Minibinder variants against a DUF551 domain-containing protein

The binder covers a patch of beta strands and adjoining loops on its target, a DUF551 domain-containing protein. The strands expose tryptophan, methionine and threonine side chains alongside lysine and arginine, and the loops add prolines and other mostly nonpolar residues. All structures and binding outcomes described here are computational predictions, and none comes from an assay.

Target sequence: MINRTKLEHILEYARQQRRFGQLCKILPGDMVEIVEIAMRKAGNYPVTPDGWISCSERMPDSKTAVLVAREFDRKGDWRMKWATYIPGHPDANDGWLIPGASWKPSHWMPLPEPPQEVNRG

Starting binder, 63 residues: MSRREDLTPADAREFDREYAALVRAMRALPGMSPRQYADAYESAAPNLVFMILLRREERRRAS

Backbone model:
Amino acid sequence: MINRTKLEHILEYARQQRRFGQLCKILPGDMVEIVEIAMRKAGNYPVTPDGWISCSERMPDSKTAVLVAREFDRKGDWRMKWATYIPGHPDANDGWLIPGASWKPSHWMPLPEPPQEVNRG
Amino acid sequence: MSRREDLTPADAREFDREYAALVRAMRALPGMSPRQYADAYESAAPNLVFMILLRREERRRAS
Repeated sequence: MINRTKLEHILEYARQQRRFGQLCKILPGDMVEIVEIAMRKAGNYPVTPDGWISCSERMPDSKTAVLVAREFDRKGDWRMKWATYIPGHPDANDGWLIPGASWKPSHWMPLPEPPQEVNRG
Repeated sequence: MSRREDLTPADAREFDREYAALVRAMRALPGMSPRQYADAYESAAPNLVFMILLRREERRRAS
């Protein structure tokens, strides 16, 4: 997985290679991550909301309300609900309490901080 | 299950503030269909009531 320090090293390496007219040798996994980041900035990458977190990578803090999502078997059929992650609660399903739903989330996102005032135009 | 109208006035004010923030956050999300908005809104109020009551209980036990 690529981090800021590794990106900085790759950038310095690439600048040196460009200075001397040399090709860059970059691991395929690193190249994929760099291109995906660049496509997101350029707007050519299919939109997946930034800030979605995979349940397989990290779970929210206990007793935290978050927006949850799962893609069902039909491509593009994302379902979203508000949920509380509260493992051990008797009403929770695999740690999730989701009003009106019984499916397991694959992803979650914390509530973004909106501006203090909302215009109702 | 408890509802917004069952909350104390203080808890109801907390609910209204947080529910408004939740609505704003959902309006910022791209690509939601009318059904997805409806499902998210329907789950929001019960979940928020649950969270408010849970926080109140935790504050009571901590005091």

The binder's second helix makes most of the starting contacts, running from target W78 past W82 and T84 to K63. Its first helix meets target W82, L111 and P112, and the connecting loop reaches target M80 and M109. Each trial makes one mutation in the binder and is compared with the parent sequence, meaning the best design up to that point.

Trial 1, Q36F, is predicted to give a poorer binder than the parent sequence. Binder Q36, in the second helix, hydrogen bonds to the backbone of target W78. A phenyl ring cannot make that bond, which may be why the variant has no reliable placement on the target.

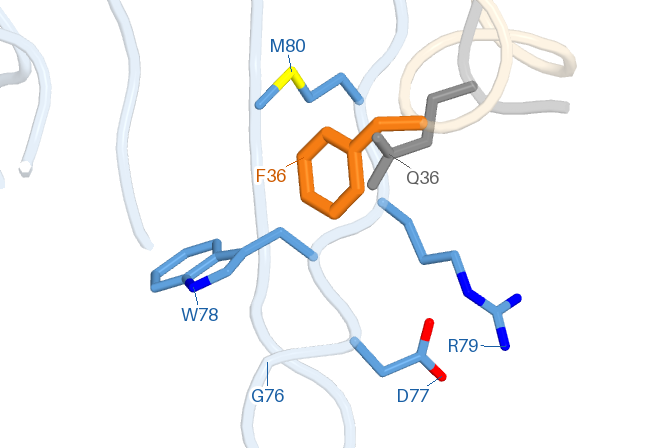
Q36F, laid onto the parent's pose near target W78, R79 and M80, with the old side chain gray, the new one orange and target residues blue. In every panel, a dashed line is a polar contact in that particular model; the text counts only contacts that most of the models share.

Trial 2, F50L, is computed to be unfavorable for binding. Binder F50, farther along the second helix, rests against target T84, I86, H89 and L97. Leucine remains hydrophobic but is smaller and lacks a flat face, so it probably covers this patch less well. Its own contacts are uncertain.

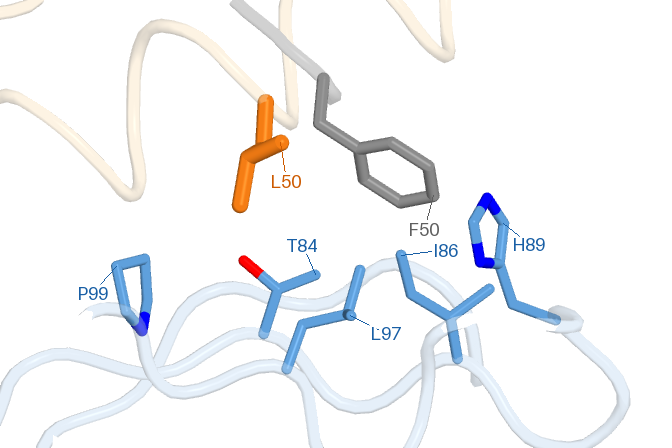
F50L beside target T84, I86, H89 and L97.

Trial 3, A40Y, is modelled as a probable impairment. Binder A40, in the second helix, only grazes target M80 and W82. Tyrosine adds a long, rigid ring with a polar tip, possibly more than the gap accepts, although there is no dependable model of the complex to confirm this.

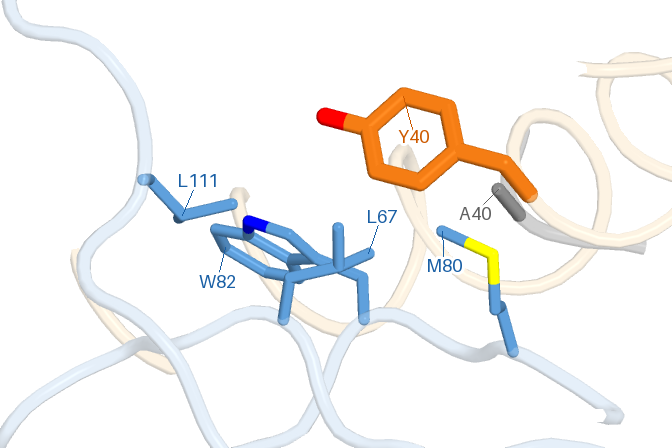
A40Y among target L67, M80, W82 and L111.

Trial 4, S43I, is expected to bind far more poorly than the parent sequence. Binder S43, midway along the second helix, lies against target K81 and hydrogen bonds to the backbone of target W82. Isoleucine removes the hydroxyl and adds branched bulk where the chains come close. Either change could explain why the variant finds no clear binding position.

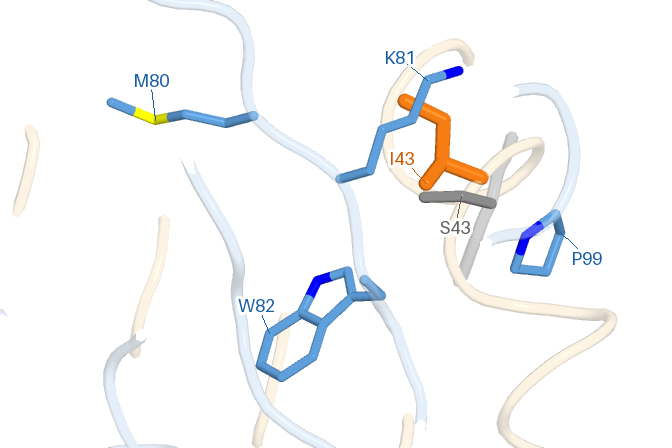
S43I, laid onto the parent's pose, with target K81, W82 and P99.

Trial 5, F50I, is unfavorable in the prediction. The ring's contacts with target T84, I86, H89 and L97 again give way to an uncertain arrangement. Together with the leucine result, this suggests that hydrophobicity alone is insufficient at binder position 50 and that size or shape matters.

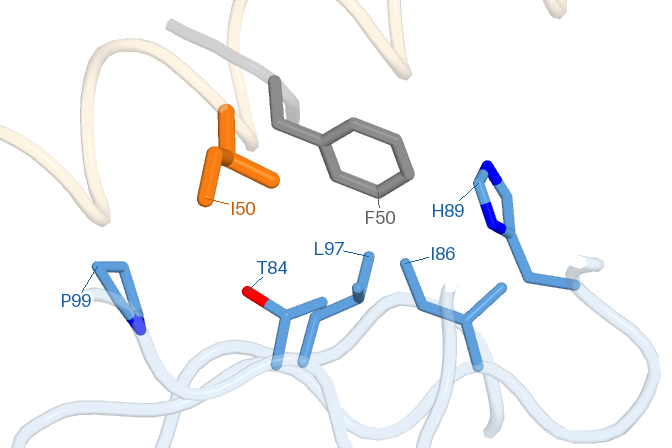
F50I with target T84, I86, H89 and L97.

Trial 6, L54K, is a large predicted impairment. Binder L54, late in the second helix, leans on target K63, which also forms a salt bridge with binder E58. The variant cannot be placed with confidence. A new positive charge here plausibly repels the target lysine and may disturb that salt bridge.

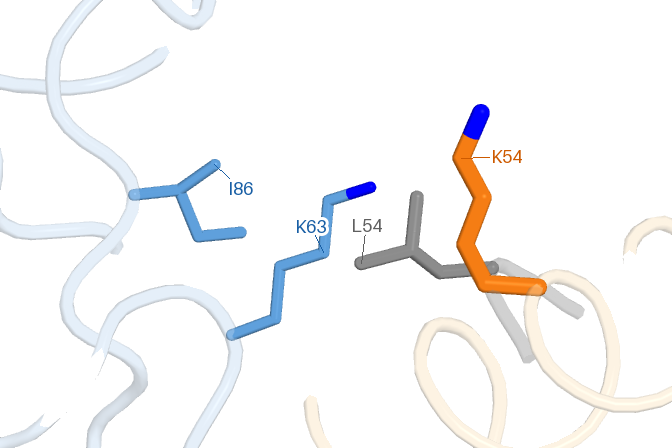
L54K near target K63 and I86.

Trial 7, R24H, is predicted to bind about on par with the parent sequence. Binder R24, in the first helix, has no consistent contact with the target, whereas histidine touches target P114. This peripheral contact apparently adds little, and the mutation is not carried forward.

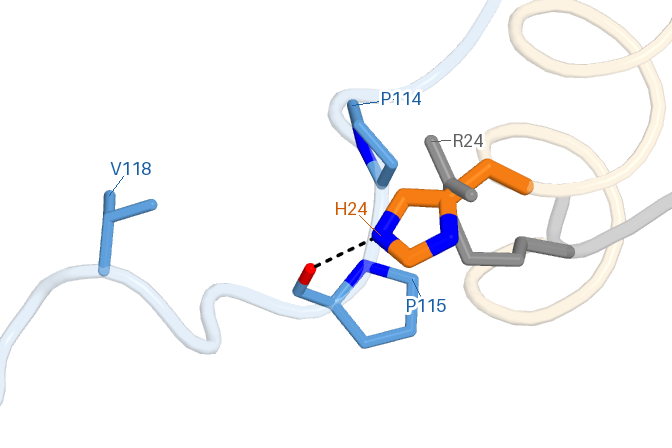
R24H near target P114, P115 and V118.

Trial 8, F50H, has an unfavorable computed effect on binding. Histidine keeps a flat ring, but one smaller and more polar than phenylalanine's, which probably suits the nonpolar target residues I86 and L97 less well. How the variant sits on the target remains unresolved.

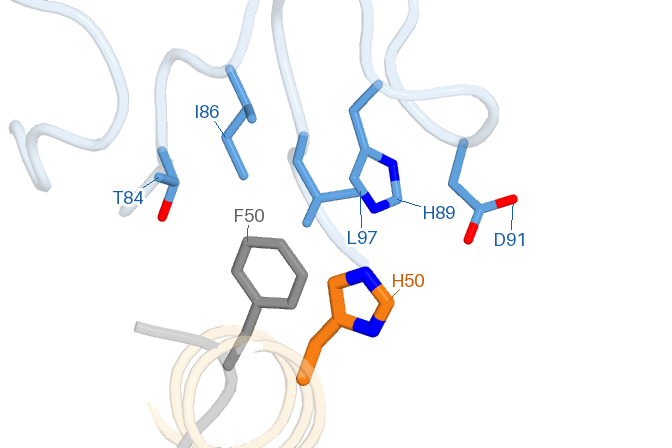
F50H with target T84, I86, H89, D91 and L97.

Trial 9, R35Q, is a probable impairment according to the prediction. Binder R35, early in the second helix, lies close to target R79, so removing its positive charge might seem helpful. Yet the glutamine variant has no well-defined pose, and the contacts do not explain the result.

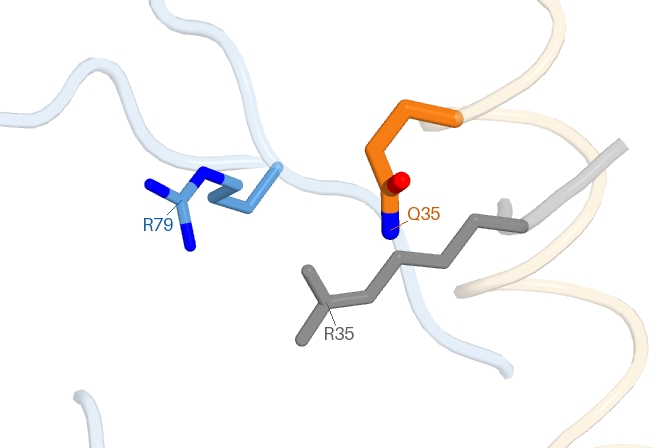
R35Q next to target R79.

Trial 10, N47Q, gives a far poorer predicted binder than the parent sequence. Binder N47, in the second helix, nestles among target W82, A83 and P99 and hydrogen bonds to target T84. Glutamine offers the same amide on a chain one carbon longer, and its placement is uncertain. The likely reading is that this enclosed site depends on exact reach.

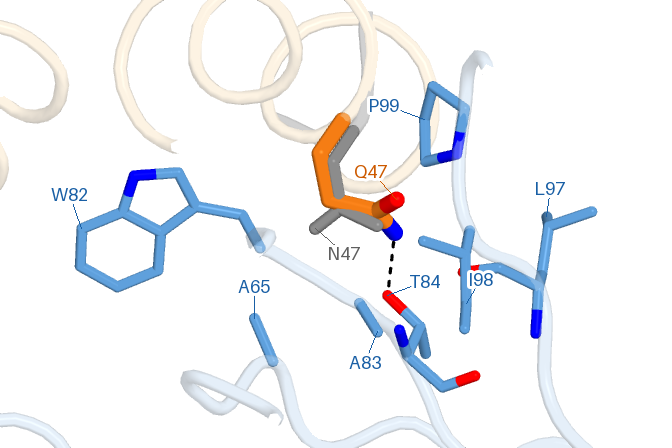
N47Q among target W82, A83, T84 and P99.

Trial 11, M26V, is computed to be strongly favorable. Binder M26, in the first helix, contacts target W82, and valine keeps that contact while also meeting target L67. The binder shifts: its A40 settles against target M80, its N47 gains a hydrogen bond to the backbone of target A83, and its R35 moves away from target R79. A compact hydrophobic side chain may let both helices seat better. M26V joins the parent sequence.

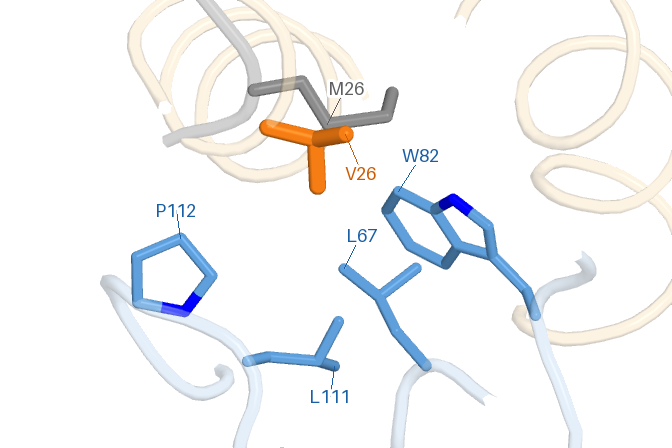
M26V, with the earlier binder laid onto the variant's pose, near target L67, W82, L111 and P112.

Trial 12, A40L, is modelled as an impairment. In the V26 parent, binder A40 fits against target M80 and W82 and shares a backbone-to-backbone hydrogen bond with M80. Leucine contacts target M80 and K81 and lacks that bond. Binder D39 gains contact with target K81, but binder N47 loses its bond to target A83. In this pose, the extra bulk seems to disrupt an already close fit.

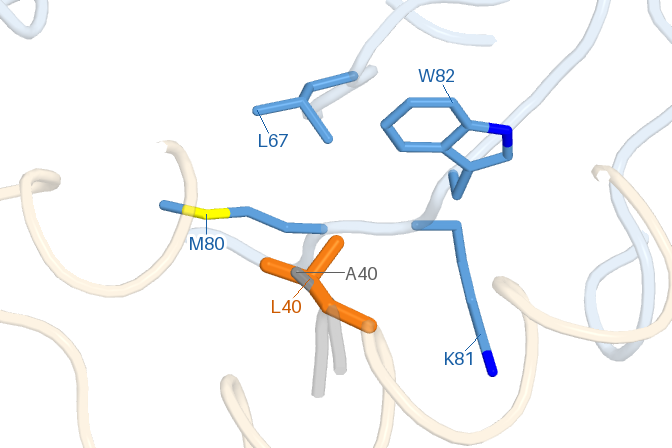
A40L with target L67, M80, K81 and W82.

Trial 13, M32G, is expected to bind much more poorly than the parent sequence. Binder M32 extends from the loop between the helices to lie against target M80. Glycine removes that nonpolar side chain and makes the backbone more flexible. Both effects may contribute, but the modelled complex is too uncertain to separate them.

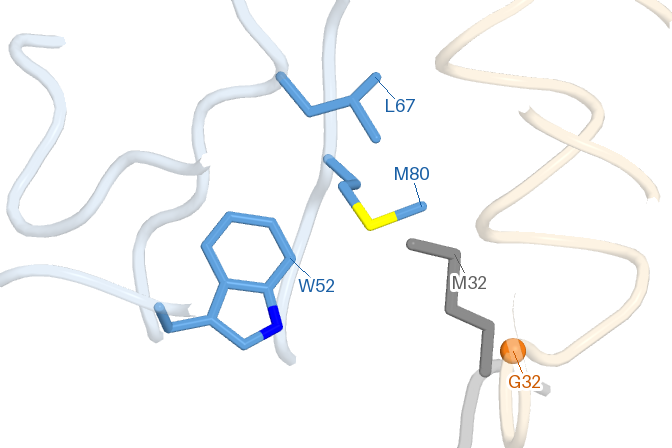
M32G near target W52, L67 and M80.

Trial 14, F50N, is predicted to be strongly unfavorable. A small polar amide replaces the ring that covers target T84, I86, H89 and L97, and no trustworthy pose results. Leucine, isoleucine, histidine and asparagine all fall short of their parents, consistent with a patch that prefers a broad nonpolar ring.

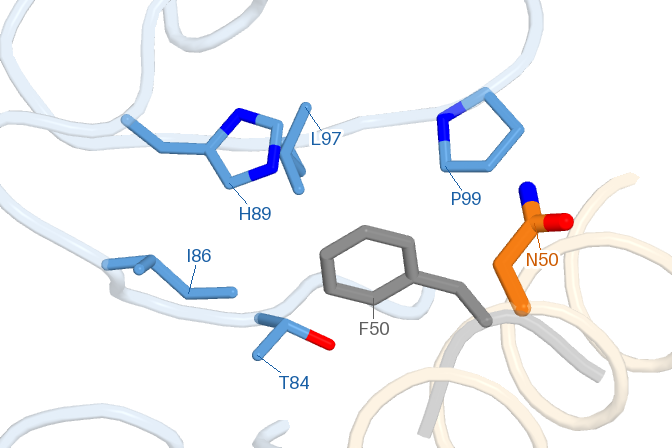
F50N beside target T84, I86, H89 and L97.

Trial 15, L22R, is a probable improvement in computed binding. Binder L22, in the first helix, touches target W82 and P114, while arginine retains only W82. The pose shifts, giving up the contacts of binder V26 with target L67 and binder A40 with target M80, along with the bond from binder N47 to target A83. Binder R35 returns to the vicinity of target R79. These changes do not explain the gain. Arginine can interact well with a tryptophan ring, and target E113 offers an opposite charge nearby, but either benefit is an inference. L22R is carried forward with M26V.

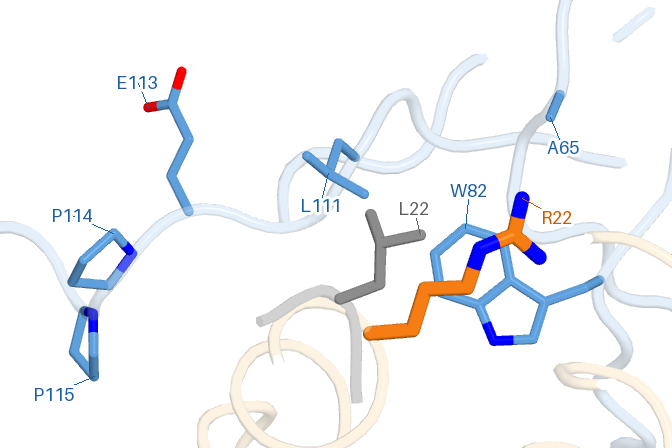
L22R near target W82, L111, E113 and P114.

Trial 16 repeats A40L, now alongside R22 and V26, and is predicted to give a better binder than the parent sequence. In this parent, binder A40 only brushes target M80 and W82. Leucine reaches target M80 and K81, and its backbone hydrogen bonds to target W82. The shift accompanying L22R appears to leave room for a larger side chain, which would explain the reversal from trial 12. A40L is kept.

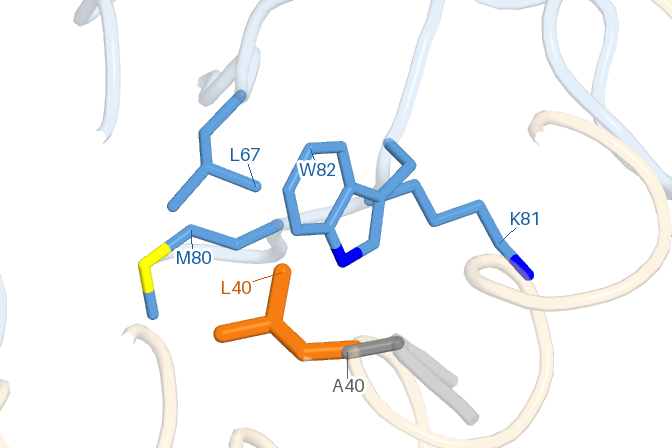
A40L in the binder carrying R22 and V26, with target L67, M80, K81 and W82.

Trial 17, M51W, is strongly unfavorable in the model. Binder M51, in the second helix, lies over target A65 and T84, whereas tryptophan leaves both and contacts target K63. Binder L40 gains contact with target W82 and binder N47 regains its bond to the backbone of target A83, but these do not compensate. The rigid indole probably cannot fit where the flexible methionine does.

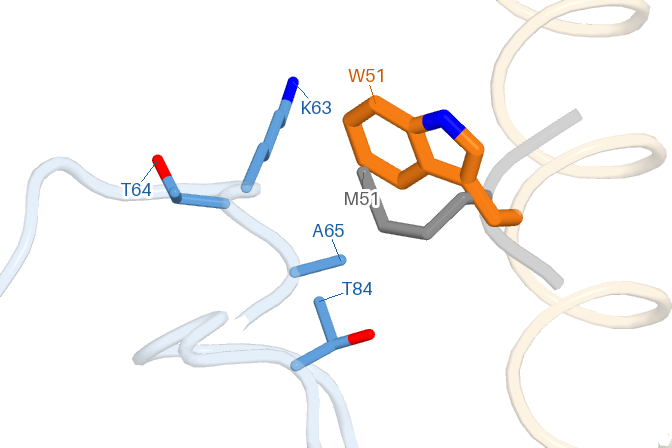
M51W with target K63, A65 and T84.

Trial 18, R22E, is a large computed impairment. Binder R22 rests on target W82, while glutamate hardly reaches target W82 or L111. The binder shifts, and the backbone of its L40 loses the hydrogen bond to target W82. Binder V26 gains target L67 and P112, binder L29 also meets P112, and binder R35 leaves target R79, all without rescuing the variant. With arginine ahead of leucine and glutamate far behind arginine, charge is a plausible cause: a carboxylate is poorly suited to the face of a tryptophan or the neighborhood of target E113.

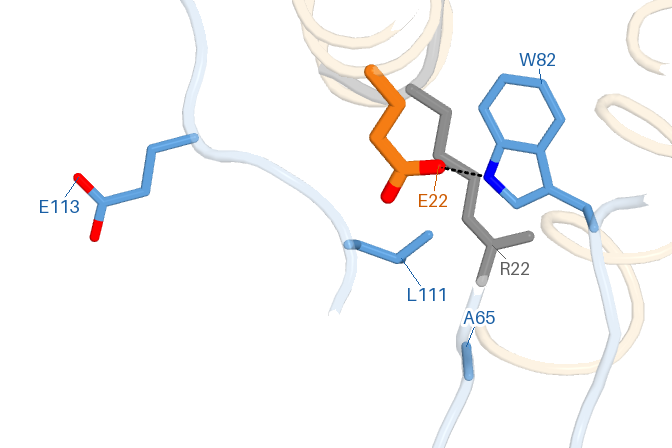
R22E near target A65, W82, L111 and E113.

The best design overall carries L22R, M26V and A40L. It is predicted to bind far better than the starting design, and its interface is modelled with confidence.

Final sequence: MSRREDLTPADAREFDREYAARVRAVRALPGMSPRQYADLYESAAPNLVFMILLRREERRRAS

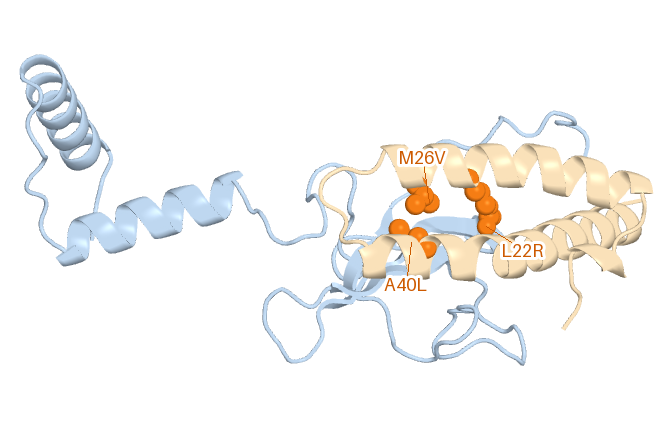
The whole final complex, with the target pale blue, the binder pale orange and the side chains changed by L22R, M26V and A40L as orange spheres.

The predictions favor a binder that gathers closely around target W82 and M80. On the binder's first helix, that means arginine at position 22 and a compact hydrophobic valine at 26, with the loop's M32 covering target M80. Binder position 40 depends on its surroundings: with V26 in place, alanine is preferred alongside L22 and leucine alongside R22.

Along the binder's second helix, the predictions favor keeping Q36, S43 and N47, whose polar side chains reach the backbone of target W78, the backbone of target W82 and target T84, respectively. Beyond them, the preferred binder residues are a broad nonpolar phenylalanine at 50, a flexible methionine at 51 and an uncharged leucine at 54. Binder R35 is preferred to glutamine for reasons the contacts leave open, and binder E58 keeps its salt bridge to target K63, though no trial tests its importance.

The binder changes that the predictions disfavor are negative charge at 22, positive charge at 54, loss of the side chain at 32, smaller or more polar residues at 50, and the bulky rings tried at 36, 40 and 51. Positions 43 and 47 appear to have little tolerance for added size, and at 47 even one extra carbon carries a large predicted cost.